# Designing a minibinder for the phosphohistidine phosphatase SixA

The target is the phosphohistidine phosphatase SixA from Chromatiales.

Target sequence: MDLLIIRHAAAENREEFARLGRPDSERPLTRRGIDRMQMAARGLTTMALPIERLVSSPAVRAMQTAEIVAPALECREIESEGVFAPETPVNLAVEWLRKQPRVEGMAVVGHEPHIGQLAETLIAGRPGGNMPMKKGGMMLVRFDNAIGYGSGKLVWALPPAVLRALAD

Starting binder sequence: SEEEKVNLLAKLLKASKLMSEEQAITLFLEIFSERLGFDLKRDSEEIERILEKVAERVKDKDSEKNKEFLERVFEAVKKS

Backbone model:
């Protein structure tokens, strides 16, 4: 099974958005963040990944990122799962993934430091600080067997600049 | 088609300058096997021919460096 891990694209400034009195979960992508993520998504189409499910953190910035990549992944539906929300314990995301029906590929959209810690936990068995992701970046993790702690192999990690360079 | 494969790999060669050589080689091997459907052991001669065409497609100020890098990609194919 392939797991595509995506960090949401560039969002509005946290402090400036907070002054509007709205919850941080509603903080949207910037216009530049959208434009750059659309370019990265075009680069992603060249990979032809066999993604069957697209799952996102419920945060607006993550859902917007999922909406941008969904056509490139040929996914018609975007699932929302709180286990990928910011500040959620990483082990809850691992346990959720372990319970999922087998598919060829799944994509998840989340937040730093959570998704970097998630990726490291899947590959190395525990979180560390060694797998940070840039906004709009992606990692592909492959599981030859069941998803679990230390059962994944890192196939590639691509910063958004590389994904944009692959665009037509 | 072969033209489409060479074109994709030429884009990858240009993008490879934005990443470490180790990551770039890994990505080339992944694209050959999973995206383009090559068997790295069985199809090594065809892979070599395609990499030579990629080197010819991307003739620029870095052509000697590009050729040396693609030779290291092919060495990694042979070790697979």
């Amino acid at each position: 099974m392939d797991l595509l891990i995506i960090r949401h694209a560039a969002a509005e400034n946290r402090e400036e958005f907070a002054r509007l009195g709205r919850p941080d979960s509603e903080r949207p992508l910037t216009r530049r963040g959208i434009d750059r993520m659309q370019m990265a998504a075009r680069g992603l189409t060249t990979m032809a990944l066999p993604i069957e499910r697209l799952v996102s953190s419920p945060a607006v910035r993550a859902m917007q990122t999922a909406e941008i990549v969904a056509p490139a992944l040929e996914c018609r539906e975007i699932e929302s799962e709180g286990v990928f929300a910011p500040e959620t314990p990483v082990n809850l995301a691992v346990e959720w993934l372990r319970k999922q029906p087998r598919v060829e590929g799944m994509a998840v959209v989340g937040h730093e430091p959570h998704i970097g810690q998630l990726a490291e936990t899947l590959i190395a068995g525990r979180p560390g600080g060694n797998m940070p992701m840039k906004k709009g970046g992606m990692m592909l993790v492959r599981f030859d067997n069941a998803i679990g702690y230390g059962s994944g192999k890192l196939v590639w990690a691509l910063p958004p600049a590389v994904l944009r360079a692959l665009a037509d | 088609s072969e033209e489409e494969k060479v074109n994709l790999l030429a884009k990858l060669l240009k993008a490879s300058k934005l990443m470490s050589e180790e990551q770039a080689i890994t990505l080339f091997l992944e694209i050959f096997s999973e995206r383009l459907g090559f068997d790295l052991k069985r199809d090594s001669e065809e892979i070599e021919r395609i990499l030579e065409k990629v080197a010819e497609r991307v003739k620029d100020k870095d052509s000697e460096k590009n050729k040396e890098f693609l030779e290291r990609v092919f060495e990694a194919v042979k070790k697979s």

All structures and outcomes here are computed predictions, and none has been tested in the lab.

## 1. p.Lys11Leu, p.Ala15Arg and p.Arg35Asn

On the binder's first helix, Lys11 forms a salt bridge with target Asp168, and Ala15 grazes target Val162, Ala165 and Leu166. On its second helix, Arg35 hydrogen-bonds to the backbone of target Thr46 and rests against Met47 and Ala48 beside it.

With all three swapped, predicted binding is reduced, so the starting design stays. The variant cannot be placed reliably on the target. Removing polar contacts or adding bulk at position 15 could be responsible, but the effects cannot be separated here.

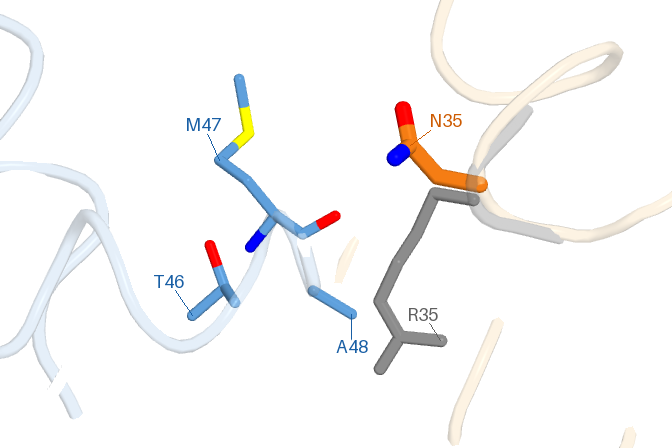
The p.Arg35Asn swap near target Thr46, Met47 and Ala48, overlaid on the earlier design's pose, with the old side chain gray, the new one orange and target residues blue. These views use one predicted model apiece and draw its polar contacts as dashes; the text goes by what most predictions agree on, which may be fewer bonds.

## 2. p.Leu27Met

Binder Leu27, on the second helix, lies against the target's strand residues Trp156 and Leu158.

The methionine variant ranks lower and is dropped. It has no dependable pose from which to read contacts. Both side chains are hydrophobic, but methionine is unbranched and more flexible, which may be a cost in these surroundings.

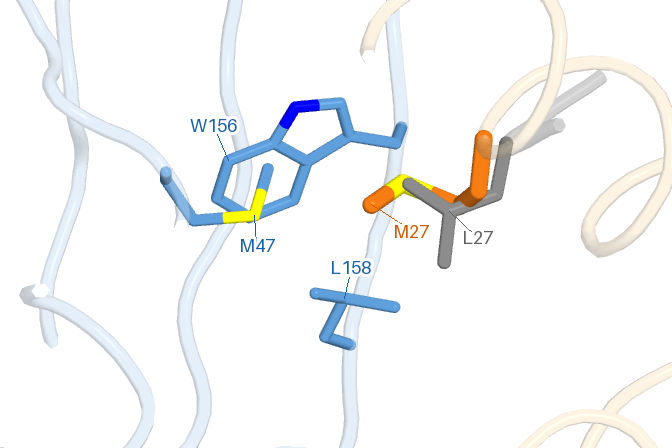
The p.Leu27Met swap beside target Met47, Trp156 and Leu158.

## 3. p.Arg42Glu

This swap reverses the charge of binder Arg42, a loop residue with no lasting contact with the target.

Predicted binding is essentially unchanged, and the starting design remains in place. Glutamate does not engage the target either, which probably explains why the charge matters so little.

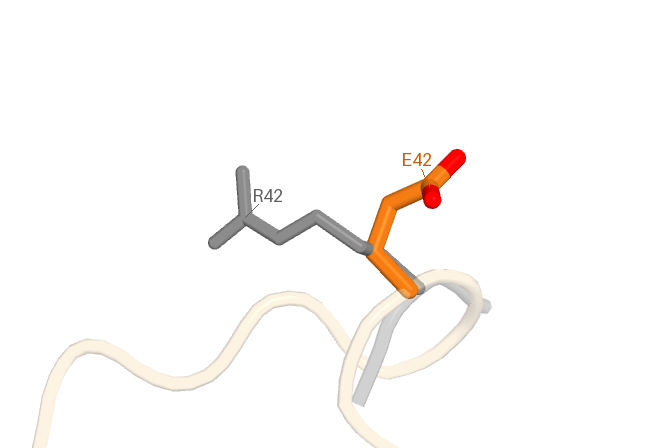
The p.Arg42Glu swap, with no target residue near enough to draw.

## 4. p.Leu27Met, p.Phe32Leu and p.Glu34Lys

All three swaps fall on the binder's second helix. Leu27 touches target Trp156 and Leu158, Phe32 has no consistent target partner, and Glu34 leans on target Arg142.

The modelled interaction gets stronger, making this the best design so far. Met27 keeps leucine's partners and also reaches target Met47. Leu32 stays out of contact, while Lys34 puts a positive charge near target Arg142, normally an unfavorable arrangement. Elsewhere, binder Gln23 gains a hydrogen bond to the backbone of target Ala157, while binder Leu18 and Met19 lose their respective contacts with target Ala161 and Val162.

Since p.Leu27Met alone ranks lower, at least one companion swap must matter, perhaps by changing how the helix sits. Which one is unknown.

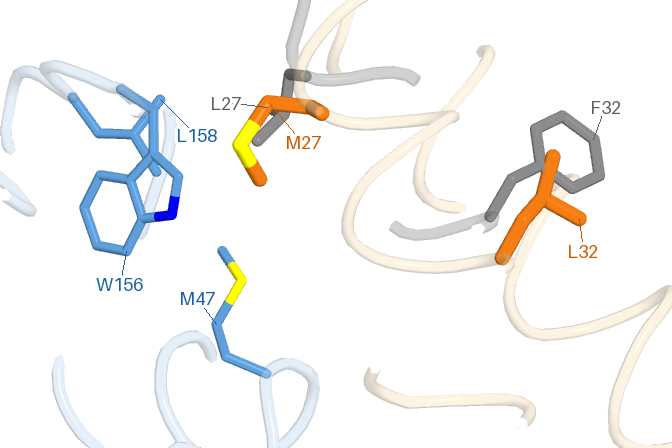
The p.Leu27Met and p.Phe32Leu swaps, with target Met47, Trp156 and Leu158.

## 5. p.Leu8Val

Binder Leu8, early in the first helix, presses against target Thr46. Valine is one carbon smaller.

Predicted binding is improved, and the swap is carried forward. Val8 only brushes Thr46, so added contact does not explain the gain. A shorter side chain may let the helix settle more comfortably.

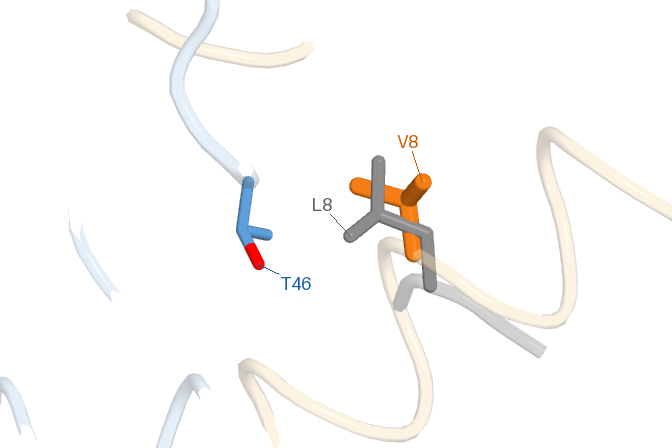
The p.Leu8Val swap next to target Thr46.

## 6. p.Ile31Met

Binder Ile31 sits on the second helix and makes no sustained contact with the target.

This variant ranks higher and becomes the best design so far. Met31 lies against target Thr46 and Met47, although binder Arg35 gives up its packing against Thr46 and a hydrogen bond to the backbone of target Thr45. Methionine's longer chain probably spans a gap that isoleucine cannot, burying enough surface to outweigh those losses.

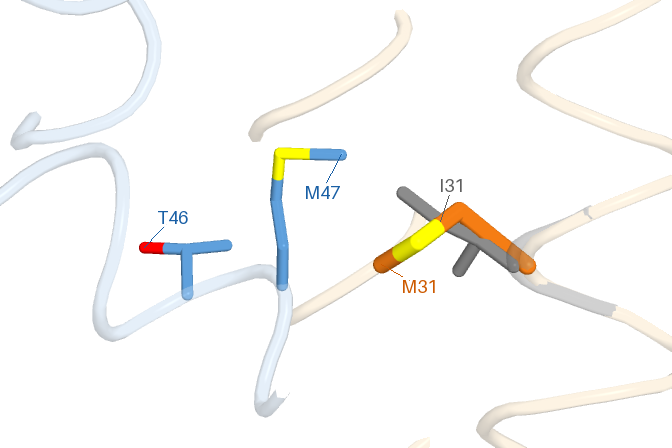
The p.Ile31Met swap beside target Thr46 and Met47.

## 7. p.Lys79Ala

Binder Lys79, near the end of the fourth helix, has no regular partner on the target.

Trimming it to alanine leaves predicted binding about the same, and the swap is not kept. Ala79 is likewise out of contact, so the interface presumably has little to gain or lose.

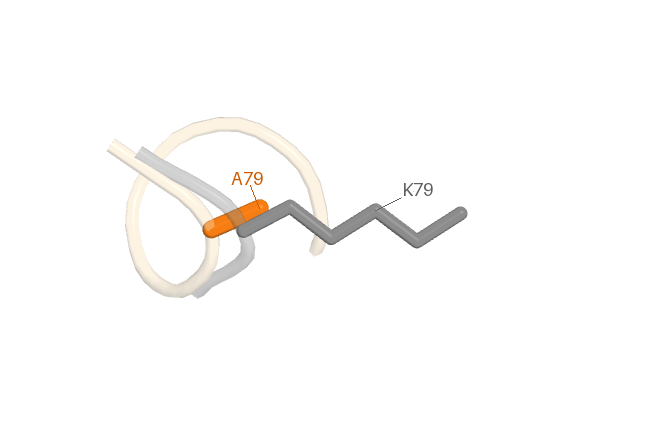
The p.Lys79Ala swap, with no target residue within drawing range.

## 8. p.Lys11Ile

In the best design so far, binder Lys11 lies along target Thr46 and Asp168.

With isoleucine, the modelled interaction gets much weaker, so lysine stays. No reliable bound arrangement emerges. A plausible reading is that the site suits a long side chain with a positive tip near the acidic Asp168, and isoleucine offers neither the reach nor the charge.

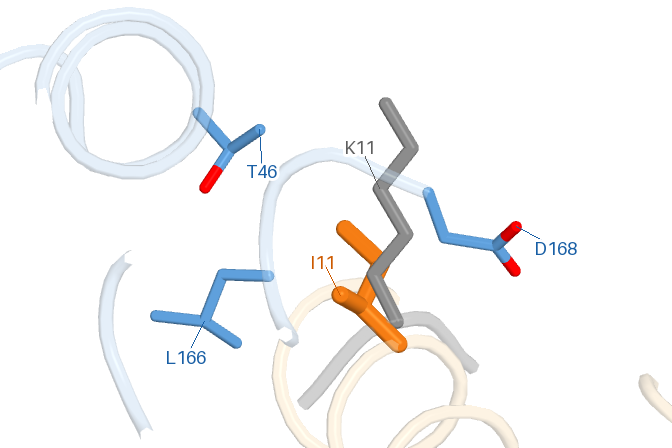
The p.Lys11Ile swap with target Thr46, Leu166 and Asp168.

## 9. p.Gln23Phe, p.Met27Leu and p.Met31Phe

Along the binder's second helix, Gln23 skims target Trp156 and Ala157. Binder Met27 contacts target Met47, Trp156 and Leu158, and binder Met31 covers target Thr46 and Met47.

The variant ranks far lower and is discarded. Phe23 sits against target Trp156, Ala157 and Leu158, and binder Met19 regains target Val162. However, Leu27 retains only Trp156, and Phe31 only Met47. The flexible methionines may follow this surface better than their replacements, or the ring at position 23 may displace the helix. No single swap can be blamed.

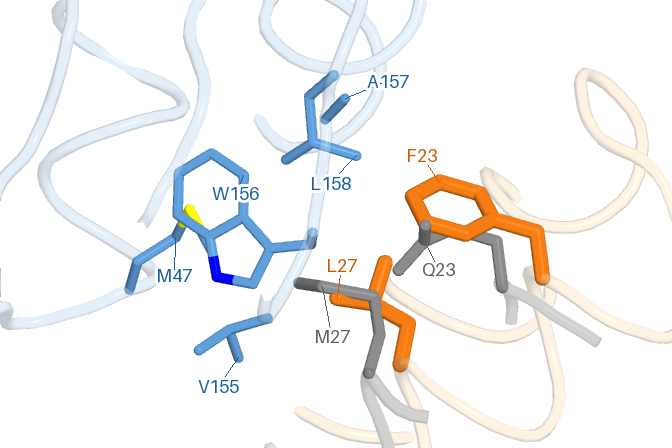
The p.Gln23Phe and p.Met27Leu swaps, with target Met47 and Val155 through Leu158.

## 10. p.Arg35His

Binder Arg35 hydrogen-bonds to the backbone of target Thr46 and touches the target's loop residue Ala48.

Predicted binding is reduced, and arginine is retained. His35 bonds instead to the backbone of target Met47 and contacts both that residue and target Leu49. Backbone hydrogen bonds may not be interchangeable here, and arginine's longer reach could give the better geometry.

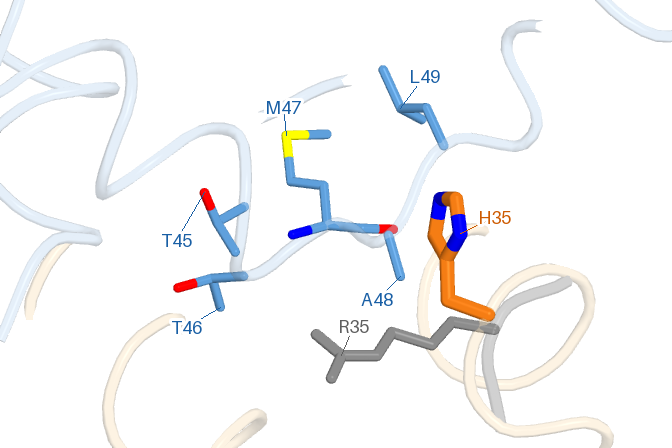
The p.Arg35His swap alongside target Thr45 through Leu49.

## 11. p.Ala15Arg

This swap now appears on its own. The methyl group of binder Ala15 nestles against the target's helix residues Ala165 and Leu166.

Predicted binding is sharply reduced, so alanine stays. The variant has no trustworthy pose. The likely trouble is that a long, charged side chain does not fit where two helices meet closely through nonpolar surfaces.

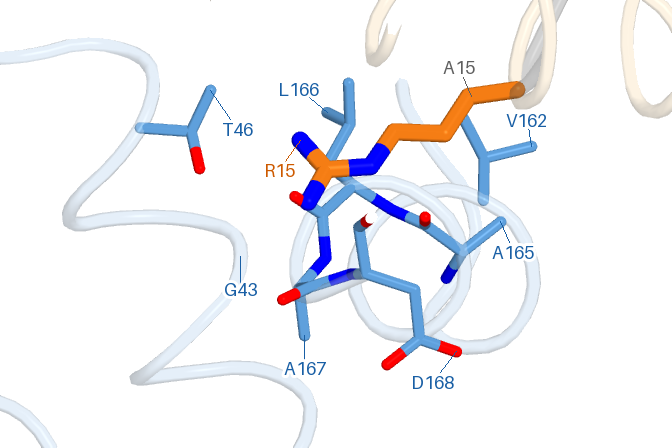
The p.Ala15Arg swap overlaid on the earlier design's pose, near target residues including Thr46, Val162, Ala165 and Leu166.

## 12. p.Leu18Asn

Binder Leu18, late in the first helix, rests on target Val162. Asparagine is similar in size but polar.

The modelled interaction gets far weaker, and the swap is set aside. Asn18 makes only glancing contact with target Val162 and Ala165. Binder Lys11 gains a salt bridge with target Asp168, and binder Met19 meets Val162, but these apparently cannot replace leucine's hydrophobic fit.

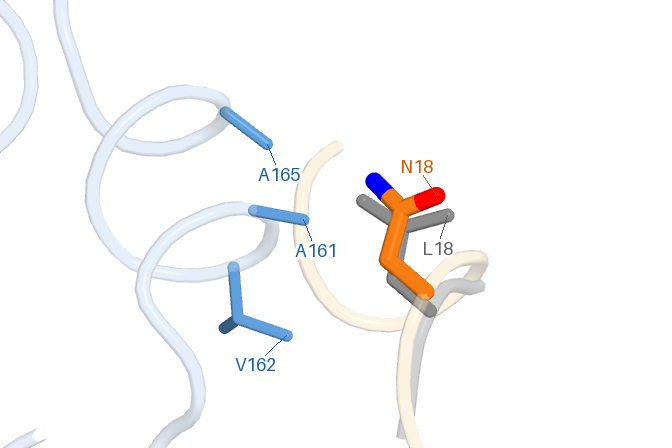
The p.Leu18Asn swap facing target Ala161, Val162 and Ala165.

## 13. p.Ala10Ser

Binder Ala10 is on the first helix, without any persistent target contact. Serine adds a hydroxyl group.

The variant ranks higher and takes over as the best design so far. Ser10 does not engage the target itself, yet binder Leu18 recovers its contact with target Ala161, as does binder Met19 with target Val162. The effect seems indirect, perhaps a small shift of the helix, though the contacts do not reveal how serine causes it.

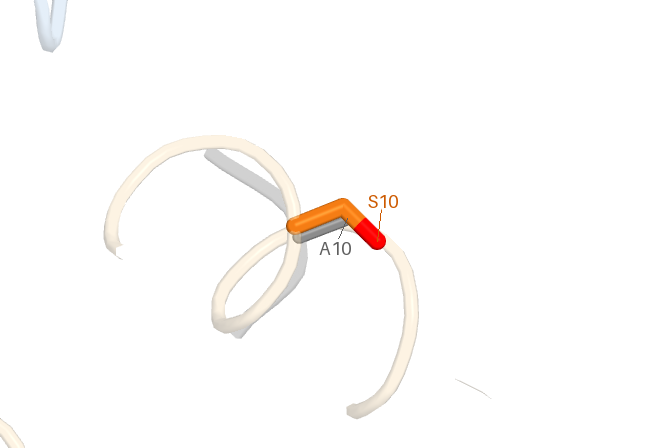
The p.Ala10Ser swap, with no target residue close enough to show.

## 14. p.Leu18Phe

Binder Leu18 now touches both Ala161 and Val162 of the target. Phenylalanine keeps the position hydrophobic but brings a larger, flat ring.

Predicted binding is greatly reduced, and leucine remains. Phe18 meets target Ala165 in place of leucine's partners. This suggests that hydrophobicity is not enough and that shape also counts.

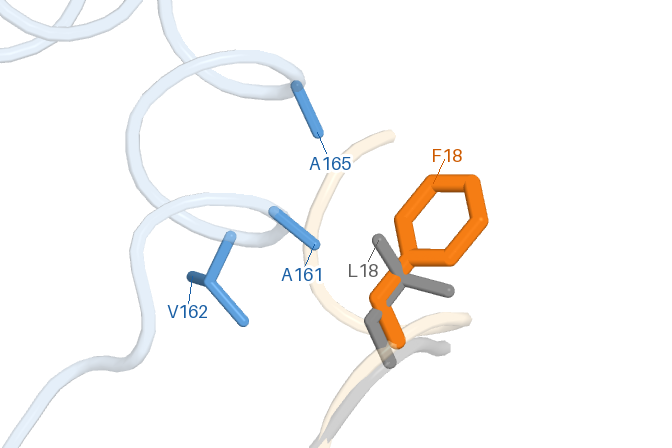
The p.Leu18Phe swap beside target Ala161, Val162 and Ala165.

## 15. p.Leu18Trp

The same binder leucine, seated against target Ala161 and Val162, is exchanged for the still larger tryptophan.

This variant ranks far lower and is not carried forward. Despite its size, Trp18 only grazes target Val162 and Ala165. Taken with asparagine and phenylalanine, it points to a site that suits a medium-sized aliphatic side chain.

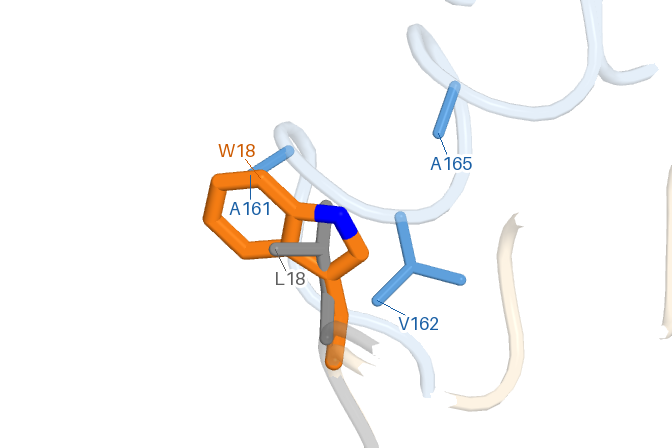
The p.Leu18Trp swap near target Ala161, Val162 and Ala165.

## 16. p.Ala15Val

Binder Ala15 is tucked against target Ala165 and Leu166. Valine adds two carbons and no charge.

The modelled interaction gets much weaker, so alanine is kept. Val15 touches the same partners, and binder Arg35 gains packing against target Thr46. However, binder Leu12, Leu18 and Met19 lose their contacts with target Leu166, Ala161 and Val162, respectively. The extra bulk probably wedges the helices apart, which would also fit the arginine result.

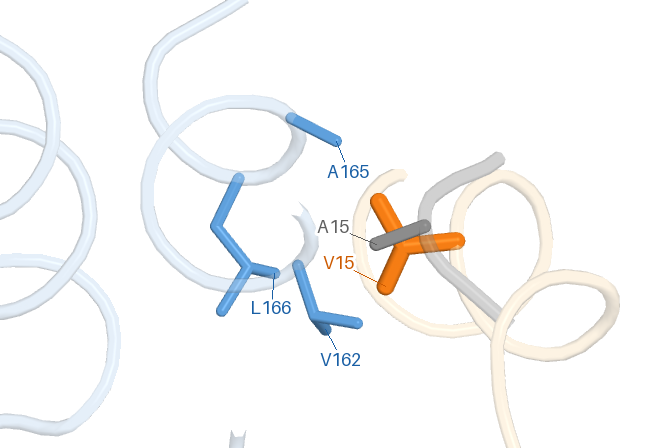
The p.Ala15Val swap with target Val162, Ala165 and Leu166.

## The final design

The best design overall is variant 13, which ranks far higher than the start and has a confidently predicted interface. It carries p.Leu8Val, p.Ala10Ser, p.Leu27Met, p.Ile31Met, p.Phe32Leu and p.Glu34Lys.

Final binder sequence: SEEEKVNVLSKLLKASKLMSEEQAITMFLEMLSKRLGFDLKRDSEEIERILEKVAERVKDKDSEKNKEFLERVFEAVKKS

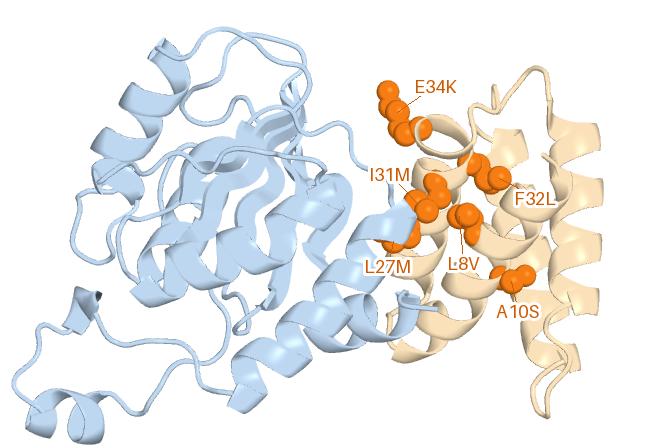
The whole final complex, with the target pale blue, the binder pale orange and side chains that differ from the start as orange spheres.

## What this target wants from a binder

The predictions favor a first helix that fits closely against the target's Ala161, Val162, Ala165 and Leu166. That means a tiny alanine at binder position 15 and leucine at 18, supported by Leu12 and the loop residue Met19. Position 11 does best with a long, positive lysine near target Asp168. Avoid added bulk at 15, asparagine or large aromatic rings at 18, and isoleucine at 11.

On the second helix, the predictions favor a flexible methionine at 31 reaching target Thr46 and Met47, and arginine over histidine at 35, bonding to the Thr46 backbone. A hydrophobic residue at 27 covers target Trp156 and Leu158, but methionine there comes out ahead only in company with Leu32 and Lys34, so none of these is an independent rule. Binder Glu30 forms a salt bridge with target Arg142 in both the starting and final designs, though no swap tests it.

Finally, the smaller valine at binder position 8 and serine at 10 each improve predicted binding, probably by helping the other contacts settle. The swaps at binder positions 42 and 79, away from the interface, offer no predicted gain.